The target is a Pyrobaculum protein containing an extradiol ring-cleavage dioxygenase LigAB LigA subunit domain: MISRNDKFKIESLLRDFHLKPEVRERFKKEPDRVMQEYGIDPNYWPLLKEGRLRTLYQMGIHQLLLYHLAHVLGIKRDEYVRRINSPEY

Our starting binder is an antibody Fv: VH: QVQLVQSGAEVKKPGSSVKVSCKASGGTFNSMALSWVRQAPGQGLEYLGYIAILADIVNYNEKFKGRVTITADKSTSTAYMELSSLRSEDTAVYYCARFRPPSIFSKKLDDVWGQGTMVTVSS VL: DVVMTQSPLSLPVTLGQPASISCRSSQSLTNSDGDTDLNWFQQRPGQSPRRLIYKGSNRASGVPDRFSGSGSGTDFTLKISRVEAEDVGVYYCMQDFYRPRTFGQGTKLEIK

Predicted complex (target, then binder):
Amino acid sequence: MISRNDKFKIESLLRDFHLKPEVRERFKKEPDRVMQEYGIDPNYWPLLKEGRLRTLYQMGIHQLLLYHLAHVLGIKRDEYVRRINSPEY
Amino acid sequence: QVQLVQSGAEVKKPGSSVKVSCKASGGTFNSMALSWVRQAPGQGLEYLGYIAILADIVNYNEKFKGRVTITADKSTSTAYMELSSLRSEDTAVYYCARFRPPSIFSKKLDDVWGQGTMVTVSS
Amino acid sequence: DVVMTQSPLSLPVTLGQPASISCRSSQSLTNSDGDTDLNWFQQRPGQSPRRLIYKGSNRASGVPDRFSGSGSGTDFTLKISRVEAEDVGVYYCMQDFYRPRTFGQGTKLEIK
Repeated sequence: MISRNDKFKIESLLRDFHLKPEVRERFKKEPDRVMQEYGIDPNYWPLLKEGRLRTLYQMGIHQLLLYHLAHVLGIKRDEYVRRINSPEY
Repeated sequence: QVQLVQSGAEVKKPGSSVKVSCKASGGTFNSMALSWVRQAPGQGLEYLGYIAILADIVNYNEKFKGRVTITADKSTSTAYMELSSLRSEDTAVYYCARFRPPSIFSKKLDDVWGQGTMVTVSS
Repeated sequence: DVVMTQSPLSLPVTLGQPASISCRSSQSLTNSDGDTDLNWFQQRPGQSPRRLIYKGSNRASGVPDRFSGSGSGTDFTLKISRVEAEDVGVYYCMQDFYRPRTFGQGTKLEIK
């Protein structure tokens, strides 16, 4: 579904959410600019900003990295479980 | 801003099918999830199902299982809802809507609704 | 399916007076984190519905502050502090916690 290149760019950002606290904090303040700097196609930006976890999972984003996105977005455990298991997210 | 424009009113006979279109503009169609809701005359709202377009994820209300088909055409930014084996009870206004999950980046939640499509089923 | 029960079904109100609509769900809509997935919609005559309240108490974009939502668990309330002529219409609660999404039967608000 998602190209190997697009997957790599998205996962690089999500990995950096864990490894680089400054990226995490910048994303909260200026998400579009951060995603642009990672070369992420604008088609994916709303998915990342809205925490569309099920959609990202179905596209092939590694599920362990989705925890890092959830953490940045303040998505707590029950909501994370609901989103990852709800087909519309 | 996102707009959803639906196809025009239809009059159908029992046993036939109807396919309602919902064209999106002003946003990133592929990243949308579009829901379908209907309202029989003088009645309340009833949820039919939705499509998460990019991943092509569809879910249906069990009540309509086997009769409703929801699809999307990314090249024309248009979603479709097809209801088959129509009955007089299917007479309703059919709406498409874009709902978004709450997010730290959404100051206030804003939905977008289509204008509605009247489908009349009569013999 | 989760059943949403509204009360009253018809609500005549004098212009400028408060209005209150109740909604009860057959299952709790509040998760262990305290988040509530109860929504309120308004449908003016001849128009598409619009969301007024999400997550129990948050006003959607462009909704006047005279609208407020409250409640948790299975019992929820929509209040209008002073009814205006433009508030005429039907109000629906909707749960977004379980699938399928389900609506209450609606409360028709009209001016006496």

All the structures and binding outcomes here are computed, not measured. Numbering is sequential along each chain; binder residues carry VH or VL, and unprefixed residues belong to the target.

The site is largely helical. It includes a hydrophobic patch at F27, P31 and L73, a mixed stretch from N43 to M59, charged residues around D78, E79 and R82, and a tail ending in P87, E88 and Y89. We compare each variant with the parent sequence, meaning the best design so far.

## Variant 1

VL R99F, in CDR-L3, is predicted to associate with the target more readily than the parent sequence. Arginine forms a salt bridge with E88 but sits near positively charged R82. Phenylalanine gives up the bridge and lies against P87 and E88, while VH Y47 gains a hydrogen bond to E88. Added packing and reduced repulsion probably repay the loss. We keep this substitution.

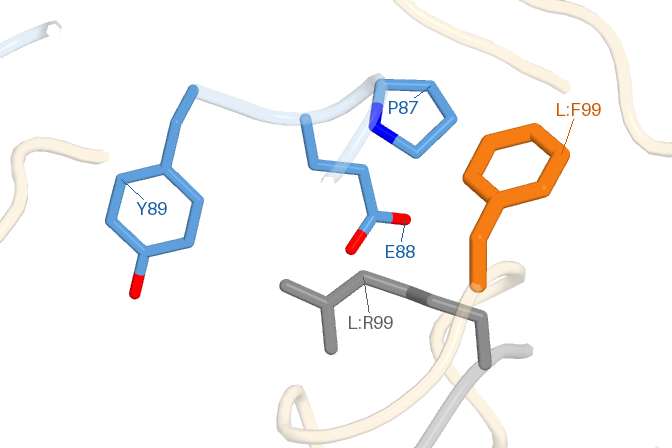
VL R99F beside target P87, E88 and Y89, with the old side chain gray, the new one orange and the target residues blue. These views use one predicted model apiece and draw its polar contacts as dashes; the text follows the consensus of the predictions, so the two can differ.

## Variant 2

The binder with VH N30G, in CDR-H1, is expected to underperform the parent sequence. Asparagine rests against N43, which glycine hardly reaches. Removing the side chain probably costs that contact and may loosen the loop.

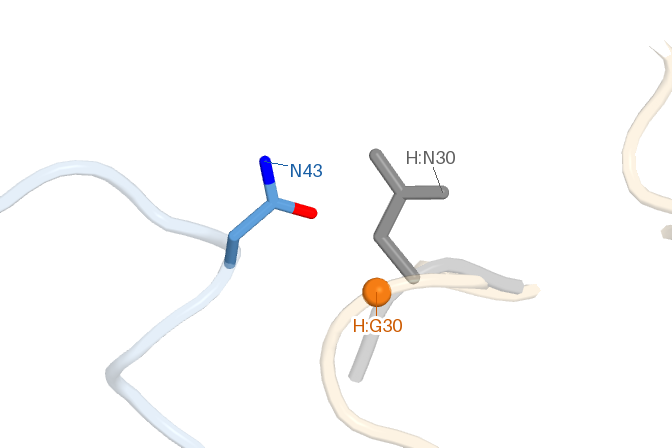
VH N30G beside target N43.

## Variant 3

With VH N59F, in CDR-H2, predicted binding suffers. Both side chains contact P87, but only asparagine hydrogen-bonds to its backbone. The ring apparently offers too little in exchange for that polar link.

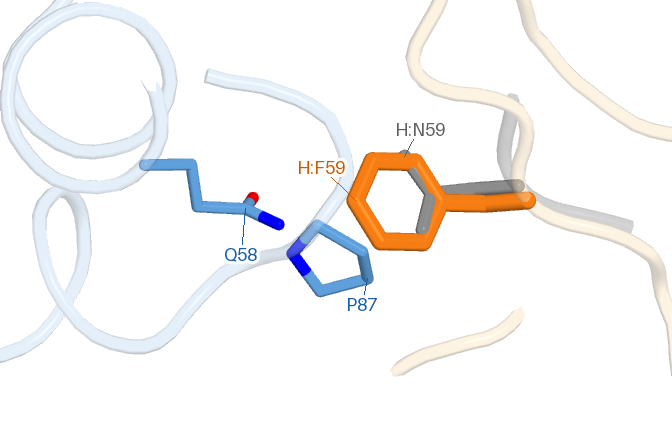
VH N59F beside target Q58 and P87.

## Variant 4

According to the structural model, VH P101G in CDR-H3 decreases binding. Proline nestles against E50, R52 and Y89, whereas glycine makes no lasting contact. The proline ring likely both fills this space and steadies the loop.

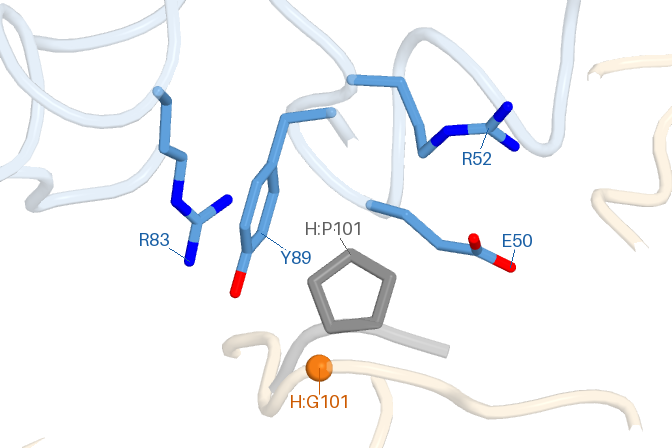
VH P101G among target E50, R52, R83 and Y89.

## Variant 5

VH I104F + F105M, both in CDR-H3, gives a variant predicted to associate far less readily. VH F104 keeps L73, adding contact with K28 and a backbone hydrogen bond to L73. VH M105 still covers F27, K28, P31 and L73 but loses K49, and VH P101 slips off E50. The patch may prefer its aromatic ring at VH 105, though we cannot separate the two substitutions.

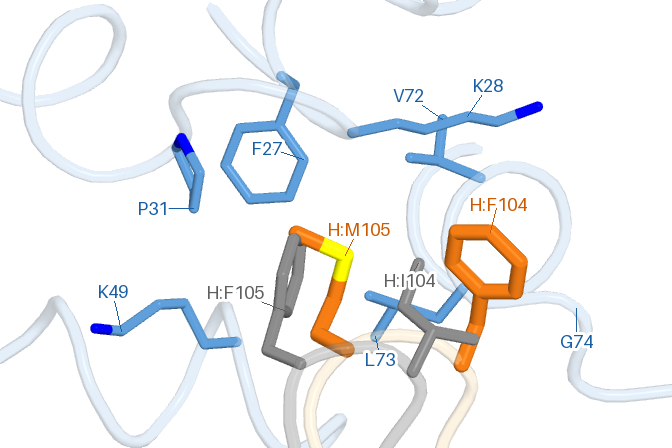
VH I104F + F105M with target F27, K28, P31, K49 and L73.

## Variant 6

The binder with VH F99Y + VL D37Y, in CDR-H3 and CDR-L1, roughly matches the parent sequence in predicted binding. VH Y99 makes hydrogen bonds with R52 and Y89, where phenylalanine has no stable contact. VL Y37 trades a salt bridge to R82 for packing against E79 and R82 and a hydrogen bond to E79. Elsewhere, VH L54 loses M59 and VL D33 loses its bond to the D78 backbone. Gains and losses may cancel, and the parent sequence stays.

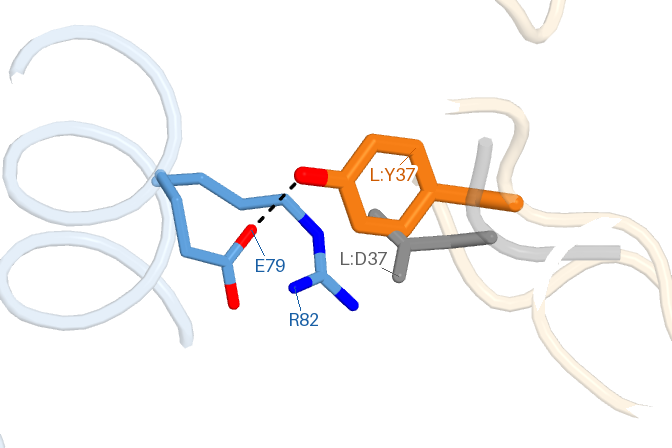
VL D37Y beside target E79 and R82.

## Variant 7

With VH R100G + VL N31I + VL D33T, modelled binding suffers badly. In CDR-H3, glycine removes the salt bridge to E50. In CDR-L1, isoleucine adds contact with E79, but threonine gives up K76 and the hydrogen bond to the D78 backbone. Losing polar anchors on both chains plausibly explains the drop.

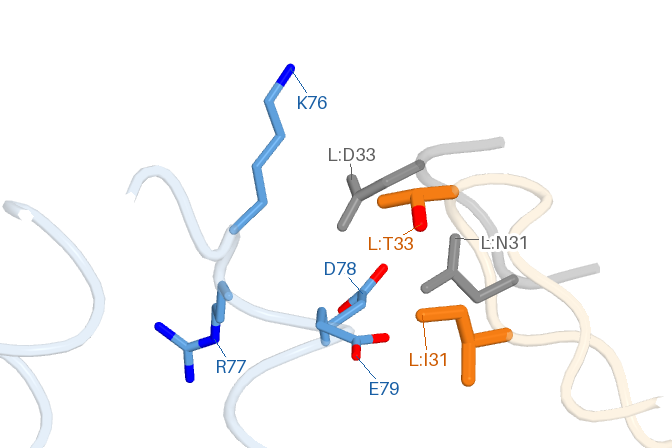
VL N31I + D33T with target K76, R77, D78 and E79.

## Variant 8

The model indicates that VH P101E + I104L + F105M greatly decreases binding. The original CDR-H3 residues cover E50, R52, Y89 and the hydrophobic patch. Their replacements cannot be placed reliably, so contacts cannot explain the result. Glutamate might repel E50, but that is conjecture.

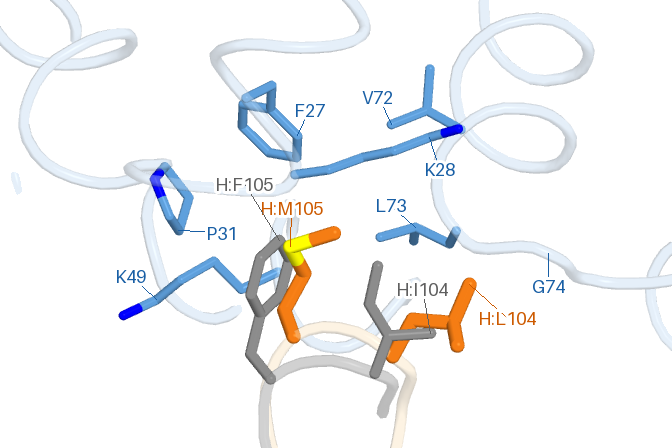
VH I104L + F105M with target F27, K28, P31, K49 and L73.

## Variant 9

The VH T28N + A33P variant, altered in CDR-H1, is predicted to associate less readily. Two glancing contacts become closer: asparagine hydrogen-bonds to N43, and proline presses against R52. However, VH A55 loses M59, and VH R100 no longer packs against E50. Proline may disturb the neighboring loops, though it is not tested alone.

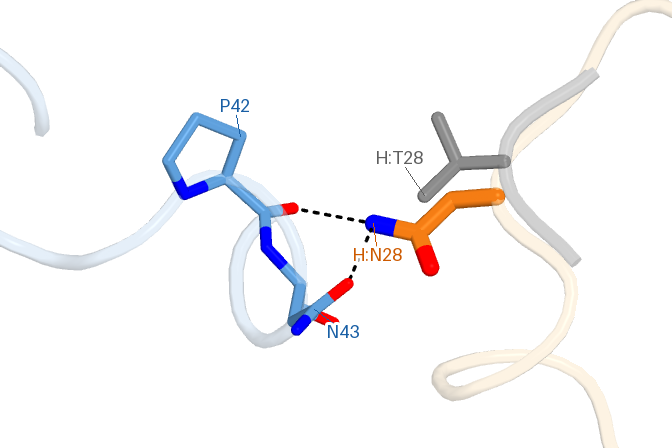
VH T28N beside target P42 and N43.

## Variant 10

The binder with VH T28N + VH S106I + VL D37Y is predicted to outbind the parent sequence by a wide margin. VH N28 again bonds to N43. In CDR-H3, VH I106 reaches E50, where serine has no regular partner. VL Y37 removes a negative charge near E79, hydrogen-bonds to it, and lies against both E79 and R82.

Two of these substitutions have appeared in other company without a net gain, so context may matter, but that does not isolate the isoleucine as the cause. All three go forward.

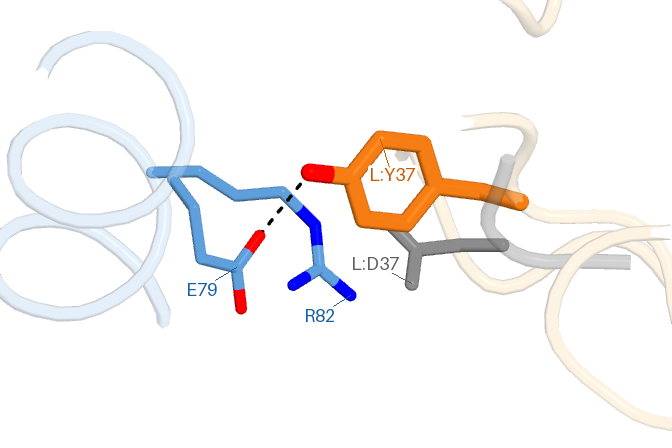
VL D37Y with target E79 and R82.

## Variant 11

With VH P101V + VL Y37S + VL D96Y, computed binding declines. Valine retains Y89 but loses E50 and R52. Serine hydrogen-bonds to R82 but lacks tyrosine's packing and its bond to E79. In CDR-L3, VL Y96 preserves the backbone bond to R82. Reduced coverage at the first two positions is a likely explanation.

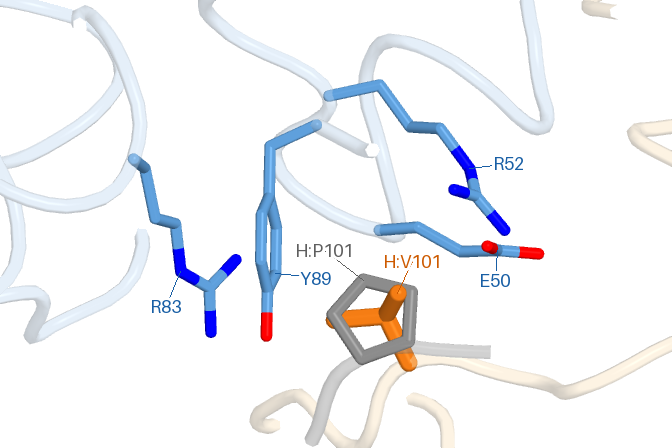
VH P101V among target E50, R52, R83 and Y89.

## Variant 12

According to the model, VH A52T in CDR-H2 decreases binding. Threonine, like alanine, only grazes T55, and nearby VH L54 loses M59. The branched side chain may nudge the loop without finding a partner of its own.

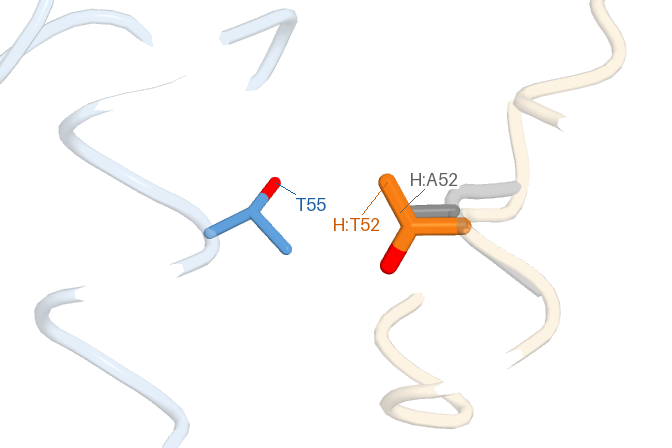
VH A52T beside target T55.

## Variant 13

VH A52E + VL N31L is predicted to associate more readily than the parent sequence. Glutamate reaches further than alanine, forming a salt bridge with target R52 and a hydrogen bond with T55. Leucine keeps D78 and adds E79, although VL S32 loses a backbone bond to D78. The new charge pair is a plausible contributor, but the two substitutions share the credit, and we keep both.

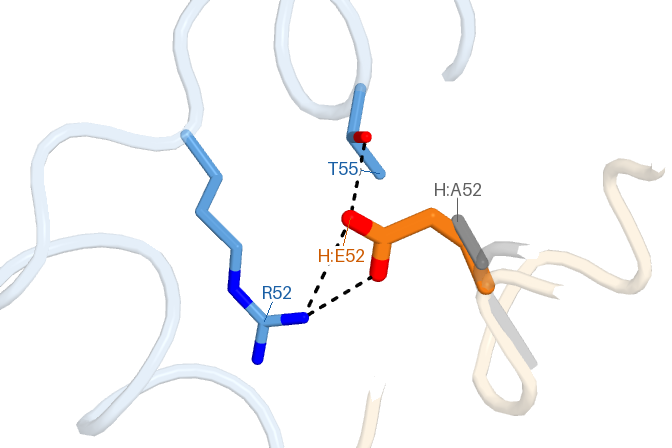
VH A52E beside target R52 and T55.

## Variant 14

The binder with VH N28H + VH F105V + VL F99Y is expected to fall far short of the parent sequence. Histidine loses the hydrogen bond to N43. Valine touches the same residues as phenylalanine but probably fills the patch less fully. Tyrosine keeps P87 and E88, while VH Y50 loses its hold on P87. Any of these changes could contribute.

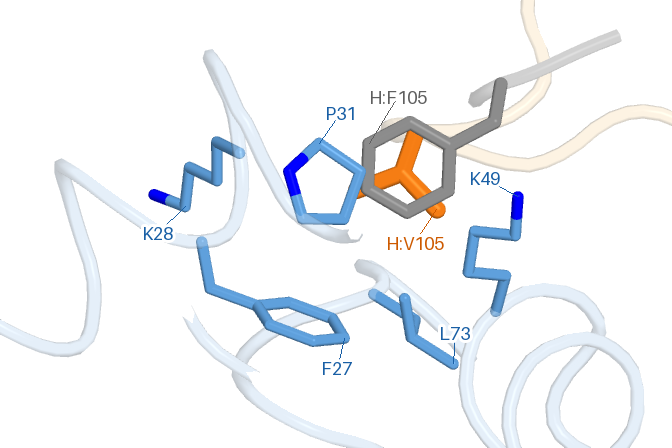
VH F105V with target F27, K28, P31, K49 and L73.

## Variant 15

With VH E52L + VL F99Y, predicted binding suffers sharply. Leucine still touches R52 and T55 but forms neither the salt bridge nor the hydrogen bond, and VH S31 loses its backbone bond to R52. This suggests that bulk alone is insufficient here. VL Y99 keeps phenylalanine's contacts, but it also appears in the previous large decline, so we cannot assume it is harmless.

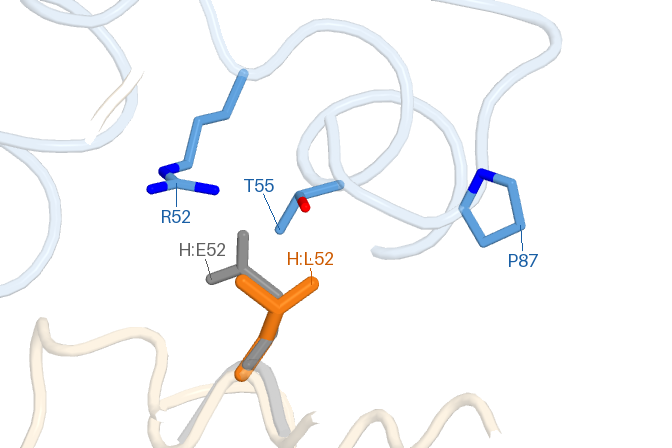
VH E52L with target R52, T55 and P87.

## Variant 16

In the structural model, VH E52S + I57H, both in CDR-H2, greatly decreases binding. Serine loses R52 and only brushes T55, while VH L54 loses L47. Histidine keeps isoleucine's contact with Q58 and adds a hydrogen bond, apparently too little to replace glutamate's interactions.

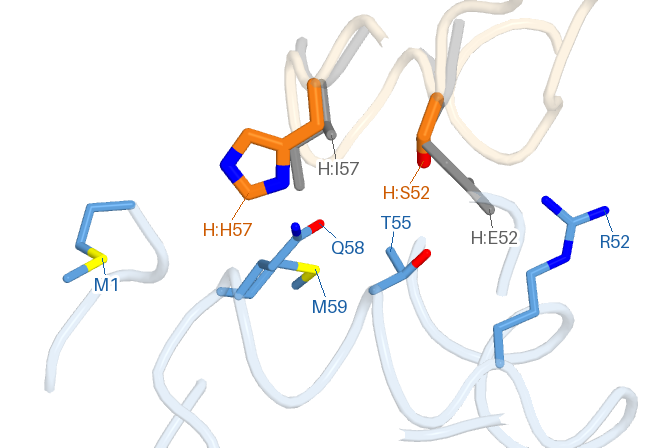
VH E52S + I57H with target R52, T55, Q58 and M59.

## What this target wants

The best design overall is variant 13, predicted to bind far better than the start. It carries VH T28N + A52E + S106I and VL N31L + D37Y + R99F.

Here is its sequence: VH: QVQLVQSGAEVKKPGSSVKVSCKASGGNFNSMALSWVRQAPGQGLEYLGYIEILADIVNYNEKFKGRVTITADKSTSTAYMELSSLRSEDTAVYYCARFRPPSIFIKKLDDVWGQGTMVTVSS VL: DVVMTQSPLSLPVTLGQPASISCRSSQSLTLSDGDTYLNWFQQRPGQSPRRLIYKGSNRASGVPDRFSGSGSGTDFTLKISRVEAEDVGVYYCMQDFYFPRTFGQGTKLEIK

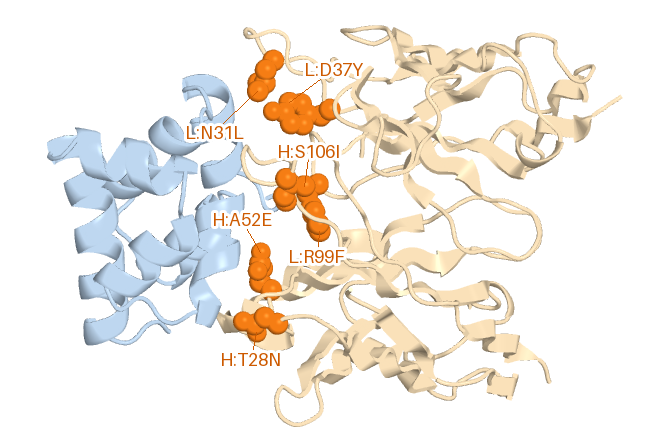
The whole final complex, with the target pale blue, the binder pale orange and the side chains that differ from the start as orange spheres.

The predictions favor a CDR-H3 with VH R100 paired to E50, VH P101 fitted against E50, R52 and Y89, and VH I104 and VH F105 on the hydrophobic patch. Isoleucine at VH 106 belongs to the favored combination, though its own role is uncertain.

Around that loop, they favor asparagines at VH 28 and VH 30 beside N43, another at VH 59 beside P87, and a long acidic side chain at VH 52 for target R52 and T55. On VL, they favor leucine at 31 and tyrosine at 37 along D78, E79 and R82, and phenylalanine at 99 against the tail.

Single substitutions argue against glycine at VH 30 or VH 101, phenylalanine at VH 59, threonine at VH 52 and arginine at VL 99. Combined substitutions argue, less directly, against removing the ring at VH 105 or the charges at VH 52 and VH 100. An added contact is most promising when the existing ones survive around it.